The target is the YpoC-like domain-containing protein from Halalkalibacterium, and the sequence shown may be one domain of it.

Target sequence: MSVIVIPRPFQREPFFRSDETTVEPMKAPFEKIIQQVPFYFDLEGALAPWNERETYVPLLFSVWQKLLPTLEACYEDRDVQRAKGPMLLATAAFIDALFWTNEQPVERLIGVEEDANELAVKPVNIEERLAFLLAAPNKYHSFVQLRAMMDELRKMYAKSVALAKVKKR

Starting binder, a minibinder of 84 residues: SDKEELEKFKEGLPEFKNEKELAEILRKAAELVEKLGIKELKFKAYKKVEGEVHEATIDMEEQVIRVRRLKKEEAEKVLKKFGQ

Backbone model:
């Protein structure tokens, strides 16, 4: 278990406030940790899950699938406040899934939209869509956008993995 | 008695000077959670760092520790409660 010093490029709300210095998850399996500390593995670096994308990216999609019924219920009930926590986690899971699909870590949250735009495998208009999501992450339209991007990324991930296996043979 | 211990823990503003003292605070918190059969315990602990006060928020349910640097006015209030 590692104490993570939050570097300035990651001090972007809603994920980390500017006065936060460190964060430390208690020992837990991978899926639990990503629900405790957004971007933990990008910050910590030792596991490097982007080097084993077939192992770890599906787990991020699994976290999304588990959060989805809660989010749908929150917005059906017009309970934006209740959606806040799950949307933070789901948005972080999407960003990790996006970058790890491209076999690289998230290196910063300030400017992450620009970095996402440079990725080979990405949803269409990712820079604008991610900026829209991050500007107001708790709104219903942000949830709709995230849901669409998750579905698009899952399909692109699957294609990318399949193509990589054919080329390696 | 255990309820009284829990309230003292929540209100006591525990201070720690090093990782060993923080570990003892965590051990005590874990004992209370187990003994009382509760899922939820969230409390704060404090470290004085060269004119600053750092606030650790320990969330036993979410199983995470988050540390922030207090603003000067917040730090002064906390230091008063410690009696210097």
């Amino acid at each position: 278990m590692s104490v993570i010093v939050i570097p300035r490029p990651f001090q972007r709300e809603p994920f980390f406030r500017s006065d936060e210095t460190t964060v430390e998850p208690m020992k837990a399996p991978f899926e639990k940790i990503i629900q405790q500390v957004p971007f933990y593995f990008d910050l910590e670096g030792a596991l490097a899950p982007w080097n084993e994308r077939e192992t770890y990216v599906p787990l991020l999609f699994s976290v999304w699938q588990k959060l989805l019924p809660t989010l749908e219920a929150c917005y059906e009930d017009r309970d934006v406040q209740r959606a806040k926590g799950p949307m933070l986690l789901a948005t972080a899971a999407f960003i990790d899934a996006l970058f790890w699909t491209n076999e690289q870590p998230v290196e910063r949250l300030i400017g992450v939209e620009e970095d996402a735009n440079e990725l080979a495998v990405k949803p269409v208009n990712i820079e604008e869509r991610l900026a829209f999501l991050l500007a107001a992450p708790n709104k219903y339209h942000s949830f709709v956008q995230l849901r669409a991007m998750m579905d698009e990324l899952r399909k692109m991930y699957a294609k990318s993995v399949a193509l990589a296996k054919v080329k390696k043979r | 008695s255990d309820k009284e211990e829990l309230e003292k823990f929540k209100e006591g503003l525990p201070e720690f000077k090093n990782e060993k003292e923080l570990a003892e605070i965590l051990r005590k918190a874990a004992e209370l959670v187990e003994k009382l059969g509760i899922k939820e315990l969230k409390f704060k602990a404090y470290k004085k760092v060269e004119g600053e006060v750092h606030e650790a928020t320990i969330d036993m349910e979410e199983q995470v520790i988050r540390v922030r640097r207090l603003k000067k006015e917040e730090a002064e209030k906390v230091l008063k409660k410690f009696g210097q």

Everything that follows was computed, not measured: the structures are predictions, and the effect of each replacement was judged from the score a structure prediction model gave the interface, so whether any of these designs really binds is unknown.

The first design carried a single replacement, I65D, in the binder's third strand. It was predicted to bind much more weakly than the starting design, which remained the best design so far. Before the change, the backbone of I65 was hydrogen-bonded to the backbone of the target's E24. With D65 the model no longer placed the binder with confidence, so no new contacts can be read. A likely reason is charge: aspartate puts a negative group beside the target's own negative E24.

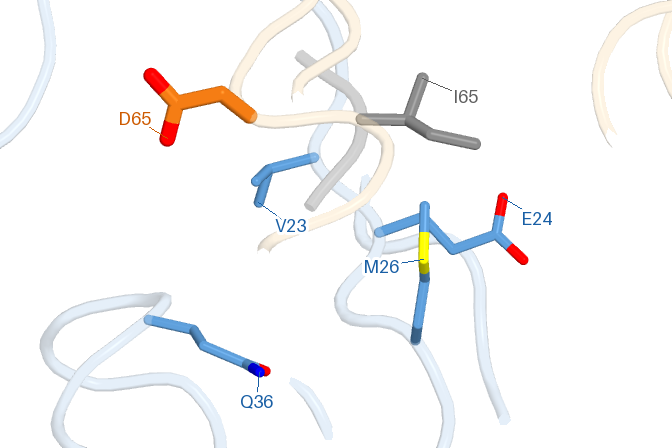
Close-up of I65D laid onto the earlier design's pose, with the old side chain in gray, the new one in orange and the target's V23, E24, M26 and Q36 in blue. Here and below, any dashes link polar atoms that lie close in one sampled model; the discussion ignores those that don't recur across predictions.

The next design combined E62F, in the loop before strand 3, with R66N, within that strand. This pair was also a far poorer predicted binder, and the starting design stayed in place. E62 had used its backbone to hydrogen-bond to the target's Q36. R66 had formed a salt bridge with E20, packed against V23 and used its side chain to hydrogen-bond to the backbone of Q36. No reliable placement came back for the pair. Asparagine is shorter and uncharged, so it could not have kept the salt bridge, but the two replacements were not tested apart.

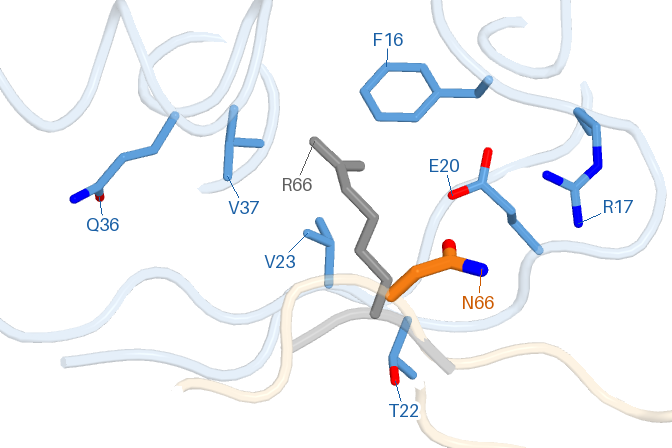
Close-up of R66N laid onto the earlier design's pose, with the target's F16, R17, E20, T22, V23, Q36 and V37.

E50K and Q63G came next, the first in a loop and the second in strand 3. Together they were expected to hurt binding badly, so neither was kept. E50 had no steady contact with the target. Q63 paired with M26 backbone to backbone and also rested its side chain on M26. The model lost its confident placement of the binder. Glycine has no side chain to rest on M26, which may have contributed, though E50K cannot be ruled out.

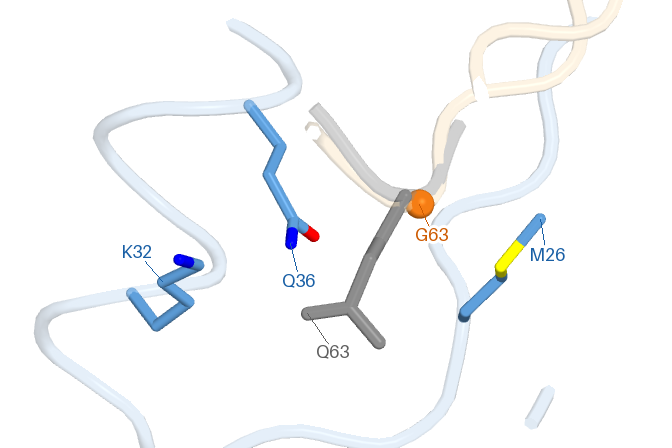
Close-up of Q63G laid onto the earlier design's pose, with the target's M26, K32 and Q36.

Three strand 3 replacements followed in one design: I65L, R66K and R68F. The prediction was again a large loss, and the starting design was still the best design so far. R68 had packed against the target's D19 and formed a salt bridge with it, while I65 and R66 held the contacts already described. None could be traced in the new model, whose placement was uncertain. Phenylalanine carries no charge to pair with D19, a plausible part of the trouble. R66K kept its positive charge and I65L stayed hydrophobic, but the design does not show how much each mattered.

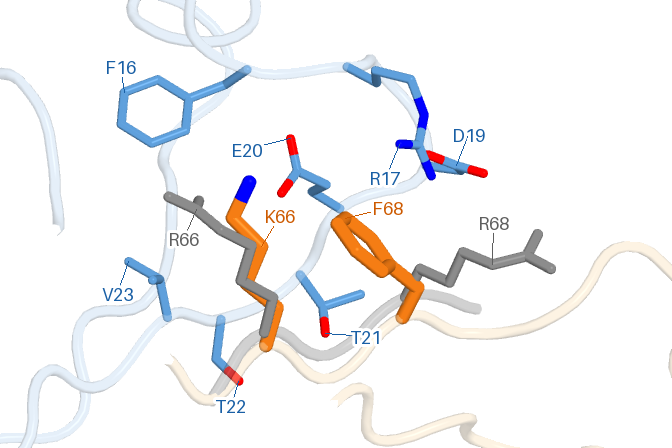
Close-up of R68F and R66K laid onto the earlier design's pose, with the target's F16, R17, D19, E20, T21, T22 and V23.

E31K, in the binder's second helix, was tested alone. It was a better predicted binder, and became the best design so far, so K31 was carried forward. Neither E31 nor K31 made a steady contact with the target. The replacement turns a negative side chain into a positive one, but the contacts do not explain the gain.

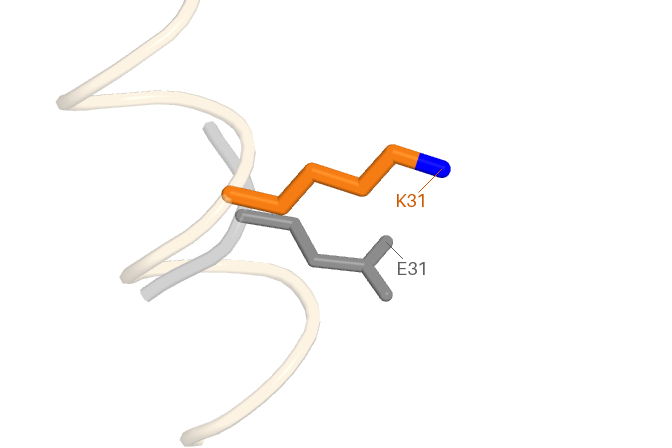
Close-up of E31K, where no target residue lies close enough to be drawn.

With K31 in place, I65N returned to the middle of strand 3. This design was predicted to bind more weakly, and it was set aside. N65 kept the backbone pairing with E24, and the binder's M60 newly packed against M26. The loss therefore came despite an intact pairing and an added contact. Asparagine is polar but uncharged, so it brings no attraction to E24, and it gives up isoleucine's hydrophobic character; that may be why it gained nothing here.

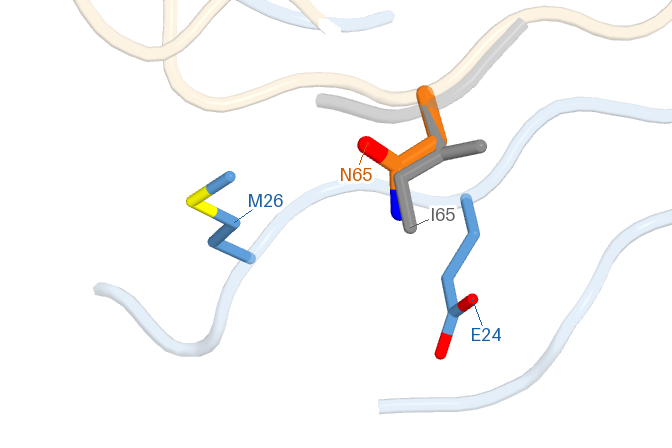
Close-up of I65N, with the target's E24 and M26.

Q63I was another lone replacement in strand 3. Binding was predicted to be much weaker, leaving the E31K design in front. Q63 had paired with M26 through its backbone, packed on M26 with its side chain, and made a further backbone hydrogen bond to Q36. With I63 the model gave no dependable placement. Isoleucine could in principle still pack on a methionine, so lost packing is not an obvious answer; the loss of a polar side chain is one possibility, but the contacts leave the cause open.

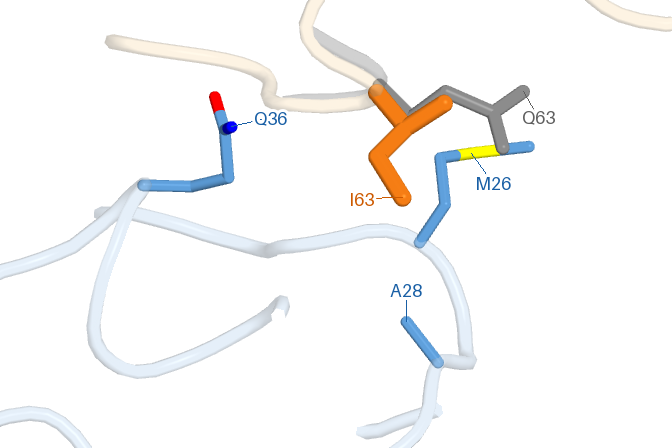
Close-up of Q63I, with the target's M26, A28 and Q36.

Next came K47D in strand 1, E62K in the loop and I65R in strand 3, all at once. The result was a large predicted gain, and all three joined K31 in the best design so far. Position 47 had no steady contact before or after. K62 only grazed Q36, where E62 had made a backbone hydrogen bond. R65 kept the backbone pairing with E24 and added a salt bridge to it, along with packing on E24 and M26. Elsewhere, L22 and H54 came to pack on T22 and T21, M60 packed on M26, and R68 was no longer close to the target's like-charged R17, while Q63 lost its backbone hydrogen bond to Q36. The positive charge of R65 facing E24 is a reasonable explanation, although the three replacements were not separated.

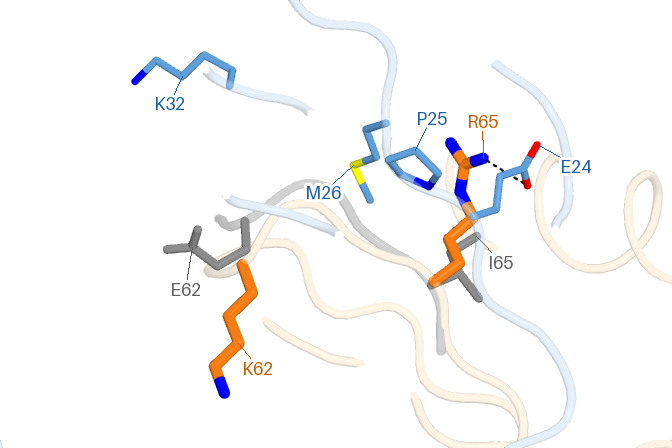
Close-up of I65R and E62K, with the target's E24, P25, M26 and K32.

The following design changed three arginines in strand 3: R65E, R66N and R68K. It was a far poorer predicted binder, so the arginines stayed. R65 had been bridged to E24, R66 to E20, and R68 had packed on D19. The model could no longer place the binder with confidence. Glutamate at 65 would set like charges against each other at E24, which probably hurt; the shares due to N66 and K68 are unknown.

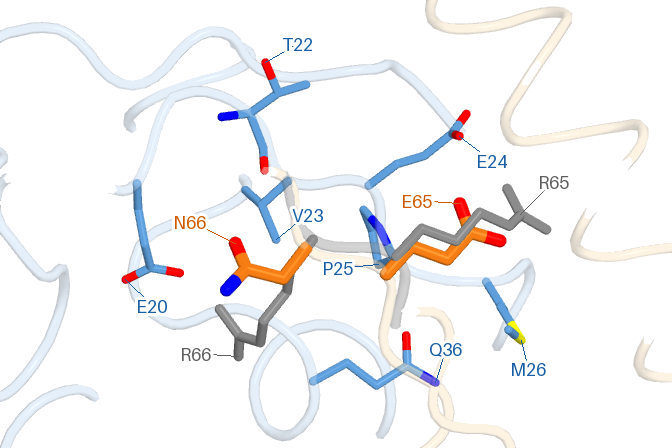
Close-up of R65E and R66N laid onto the earlier design's pose, with the target's E20, T22, V23, E24, P25, M26 and Q36.

H54S in strand 2 was then paired with V67Y in strand 3. Much weaker binding was predicted, and both were dropped. H54 had packed on T21. V67 had paired with T21 and T22 through its backbone and rested its side chain on T22. The new placement was too uncertain to compare contacts. Tyrosine is much bulkier than valine and may not fit beside T22, while serine offers less surface than histidine; either could have done the damage.

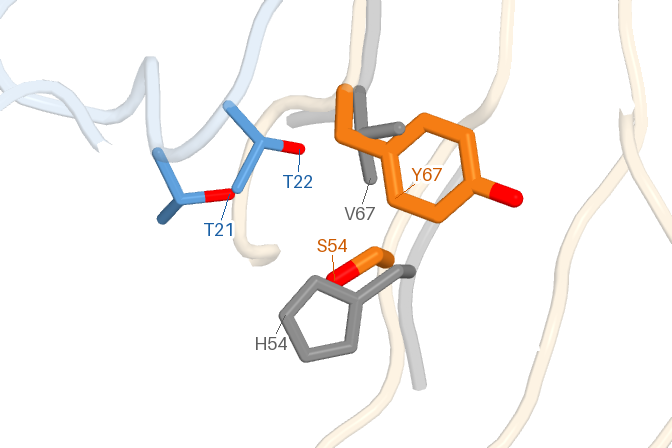
Close-up of V67Y and H54S, with the target's T21 and T22.

L26W in helix 2 was joined by R65M and R68K in strand 3. This was expected to hurt binding severely, and the best design so far did not change. W26 touched V3 only lightly, where L26 had lightly touched E24. M65 kept the backbone pairing and some packing on E24, but lost the salt bridge and the packing on M26. K68 still packed on D19. R66 gained a side-chain hydrogen bond to the backbone of Q36, while Q63 stopped packing on Q36. Methionine has no charge to offer E24, and that lost attraction is a likely contributor.

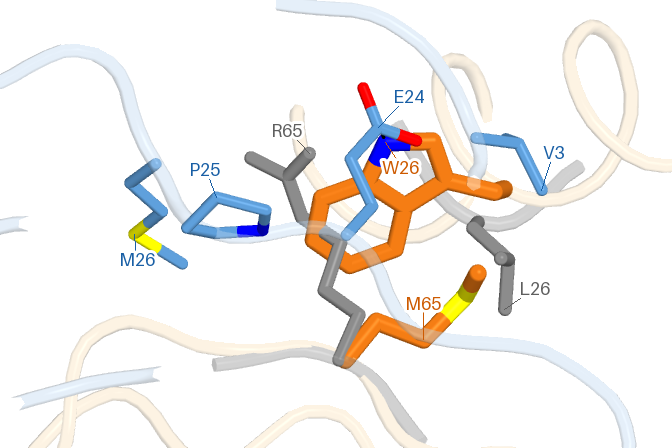
Close-up of R65M and L26W, with the target's V3, E24, P25 and M26.

R27K, a replacement in helix 2, was tried by itself. The design was predicted to bind more weakly, and R27 was retained. Neither side chain had a steady contact with the target in this comparison. What changed lay nearby: A23 no longer packed on V3, and R65 no longer packed on M26. Both side chains are positive, so charge alone does not account for the loss, and the contacts do not show how the replacement caused those shifts.

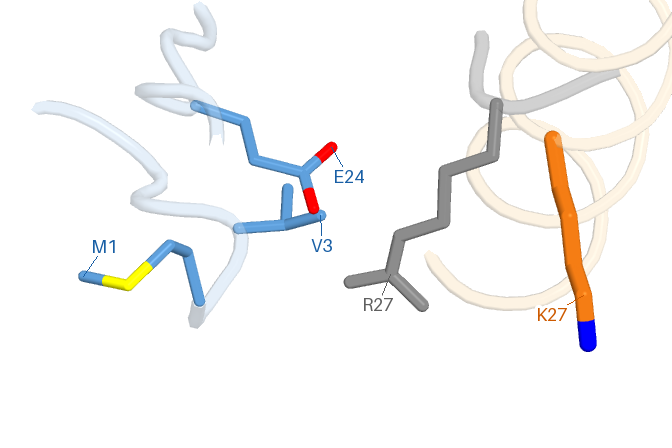
Close-up of R27K, with the target's M1, V3 and E24.

L41F in strand 1 and R65K in strand 3 were introduced together. They made a better predicted binder, and both were carried forward into the best design so far. Position 41 had no steady target contact with either residue. K65 reproduced what R65 had done: backbone pairing with E24, a salt bridge to it, and packing on E24 and M26. Lysine's positive charge suits E24 just as arginine's did, but since the listed contacts are the same, they do not explain the gain or say which replacement produced it.

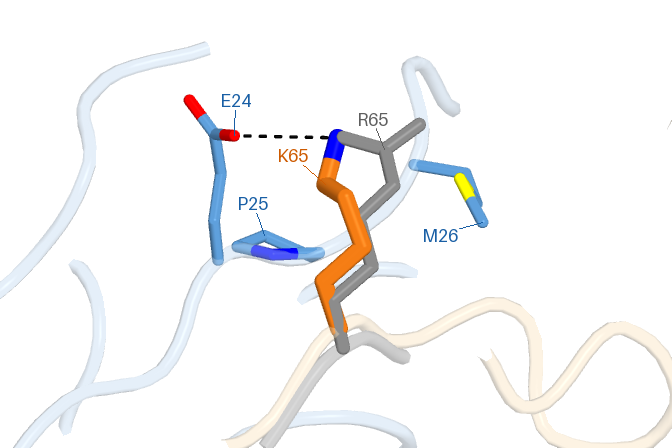
Close-up of R65K, with the target's E24, P25 and M26.

Another combination followed: K42E in strand 1, T57V in strand 2 and K65I in strand 3. A large loss was predicted, and none of the three was kept. Positions 42 and 57 touched nothing steadily before or after. I65 held on to the backbone pairing with E24 but lost the salt bridge and all the packing, even as R68 gained a salt bridge with D19. Losing the positive charge opposite E24 is the most visible change, though the other two replacements may have played a part.

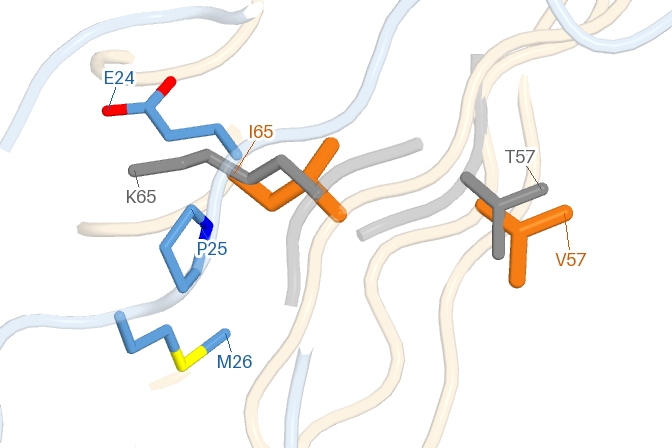
Close-up of K65I and T57V, with the target's E24, P25 and M26.

L26S and A30Y, both in helix 2, were combined with V64L in strand 3. The set was a poorer predicted binder, and the best design so far stood. L26 had touched V3 slightly and S26 touched nothing steadily; Y30 now packed on M26, and L64 on Q36. E19 also came to pack on T22, Q63 made a backbone hydrogen bond to Q36, and R68 bridged to D19. Against these, L22 lost its packing on T22, K65 its packing on M26, and R66 its salt bridge with E20. New hydrophobic and aromatic contacts apparently did not make up for those losses, but no single replacement can be blamed.

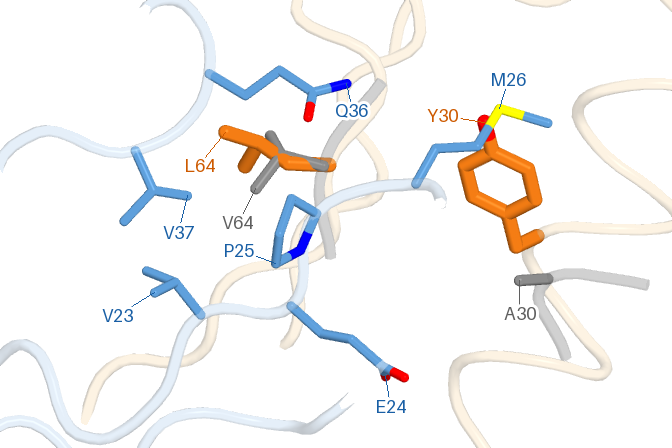
Close-up of V64L and A30Y, with the target's V23, E24, P25, M26, Q36 and V37.

K62Q in the loop and R66D in strand 3 made up the next design. It was predicted to bind far more weakly, so K62 and R66 stayed. K62 had only brushed Q36, whereas R66 had a salt bridge with E20. The binder's position could not be modelled with confidence. Aspartate would place a negative charge near the negative E20, a probable cause, but K62Q was present too.

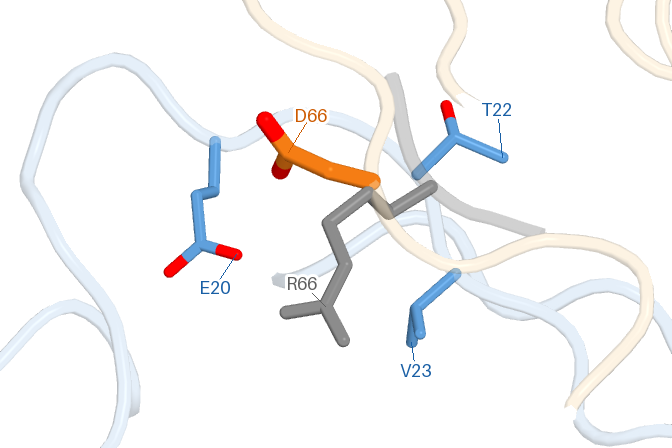
Close-up of R66D laid onto the earlier design's pose, with the target's E20, T22 and V23.

K65L and R69K, both in strand 3, were tested together. A large loss was predicted, and neither was adopted. L65 kept the backbone pairing and packing on E24 but lost the salt bridge and the contact with M26. K69 kept its backbone pairing with D19 but lost the side-chain hydrogen bond to the backbone of S18 and the packing on T21. R68 gained a salt bridge with D19. Leucine's missing charge probably mattered, and so may the contacts lost at 69.

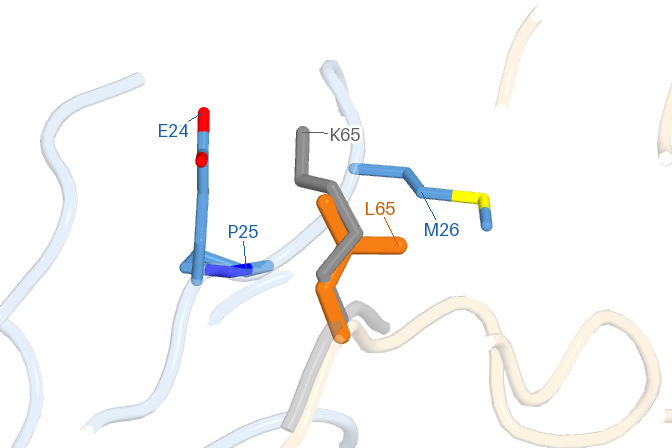
Close-up of K65L, with the target's E24, P25 and M26.

That was the last design tried. The overall best is therefore the one that brought in L41F and R65K, and it differs from the starting design by E31K, L41F, K47D, E62K and I65K. It is predicted to bind much more tightly than the start.

Final binder: SDKEELEKFKEGLPEFKNEKELAEILRKAAKLVEKLGIKEFKFKAYDKVEGEVHEATIDMEKQVKRVRRLKKEEAEKVLKKFGQ

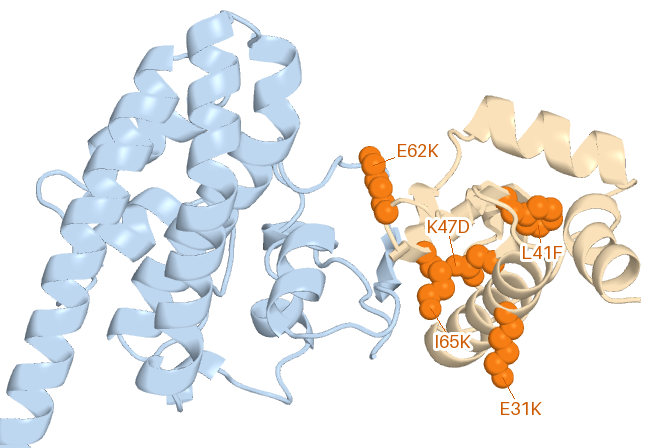
The whole final complex, with the target in pale blue, the binder in pale orange and the side chains that differ from the start as orange spheres.

The predictions favor a binder whose third strand pairs with the target's stretch from D19 to M26: in the final model the backbones of Q63, K65, V67 and R69 pair with M26, E24, T21 and T22, and D19. Pairing alone is not enough, since several poorer designs kept it at 65.

Position 65 teaches most. It favors a long, positive side chain facing E24; lysine and arginine both appeared in improved designs, but were never compared alone. Aspartate and asparagine hurt by themselves, and glutamate, methionine, leucine and isoleucine appeared only in losing combinations once a positive residue was there to be replaced. Position 63 favors glutamine, as isoleucine alone was a large predicted loss. Arginine is the safer choice at 66, facing E20, and at 68, beside D19, though every replacement there came with others. The same doubt covers keeping R69, and keeping V67 small beside T22.

Helix 2 adds support, with L22 on T22, A23 on V3 and R27 bridged to E24 in the final model; R27 is best left alone, since even lysine was predicted to weaken binding. The changes at 31, 41 and 47 came with gains that contacts do not explain. Above all, avoid negative charge facing the target's acidic D19, E20 and E24, and do not trade a charged contact there for a merely greasy one.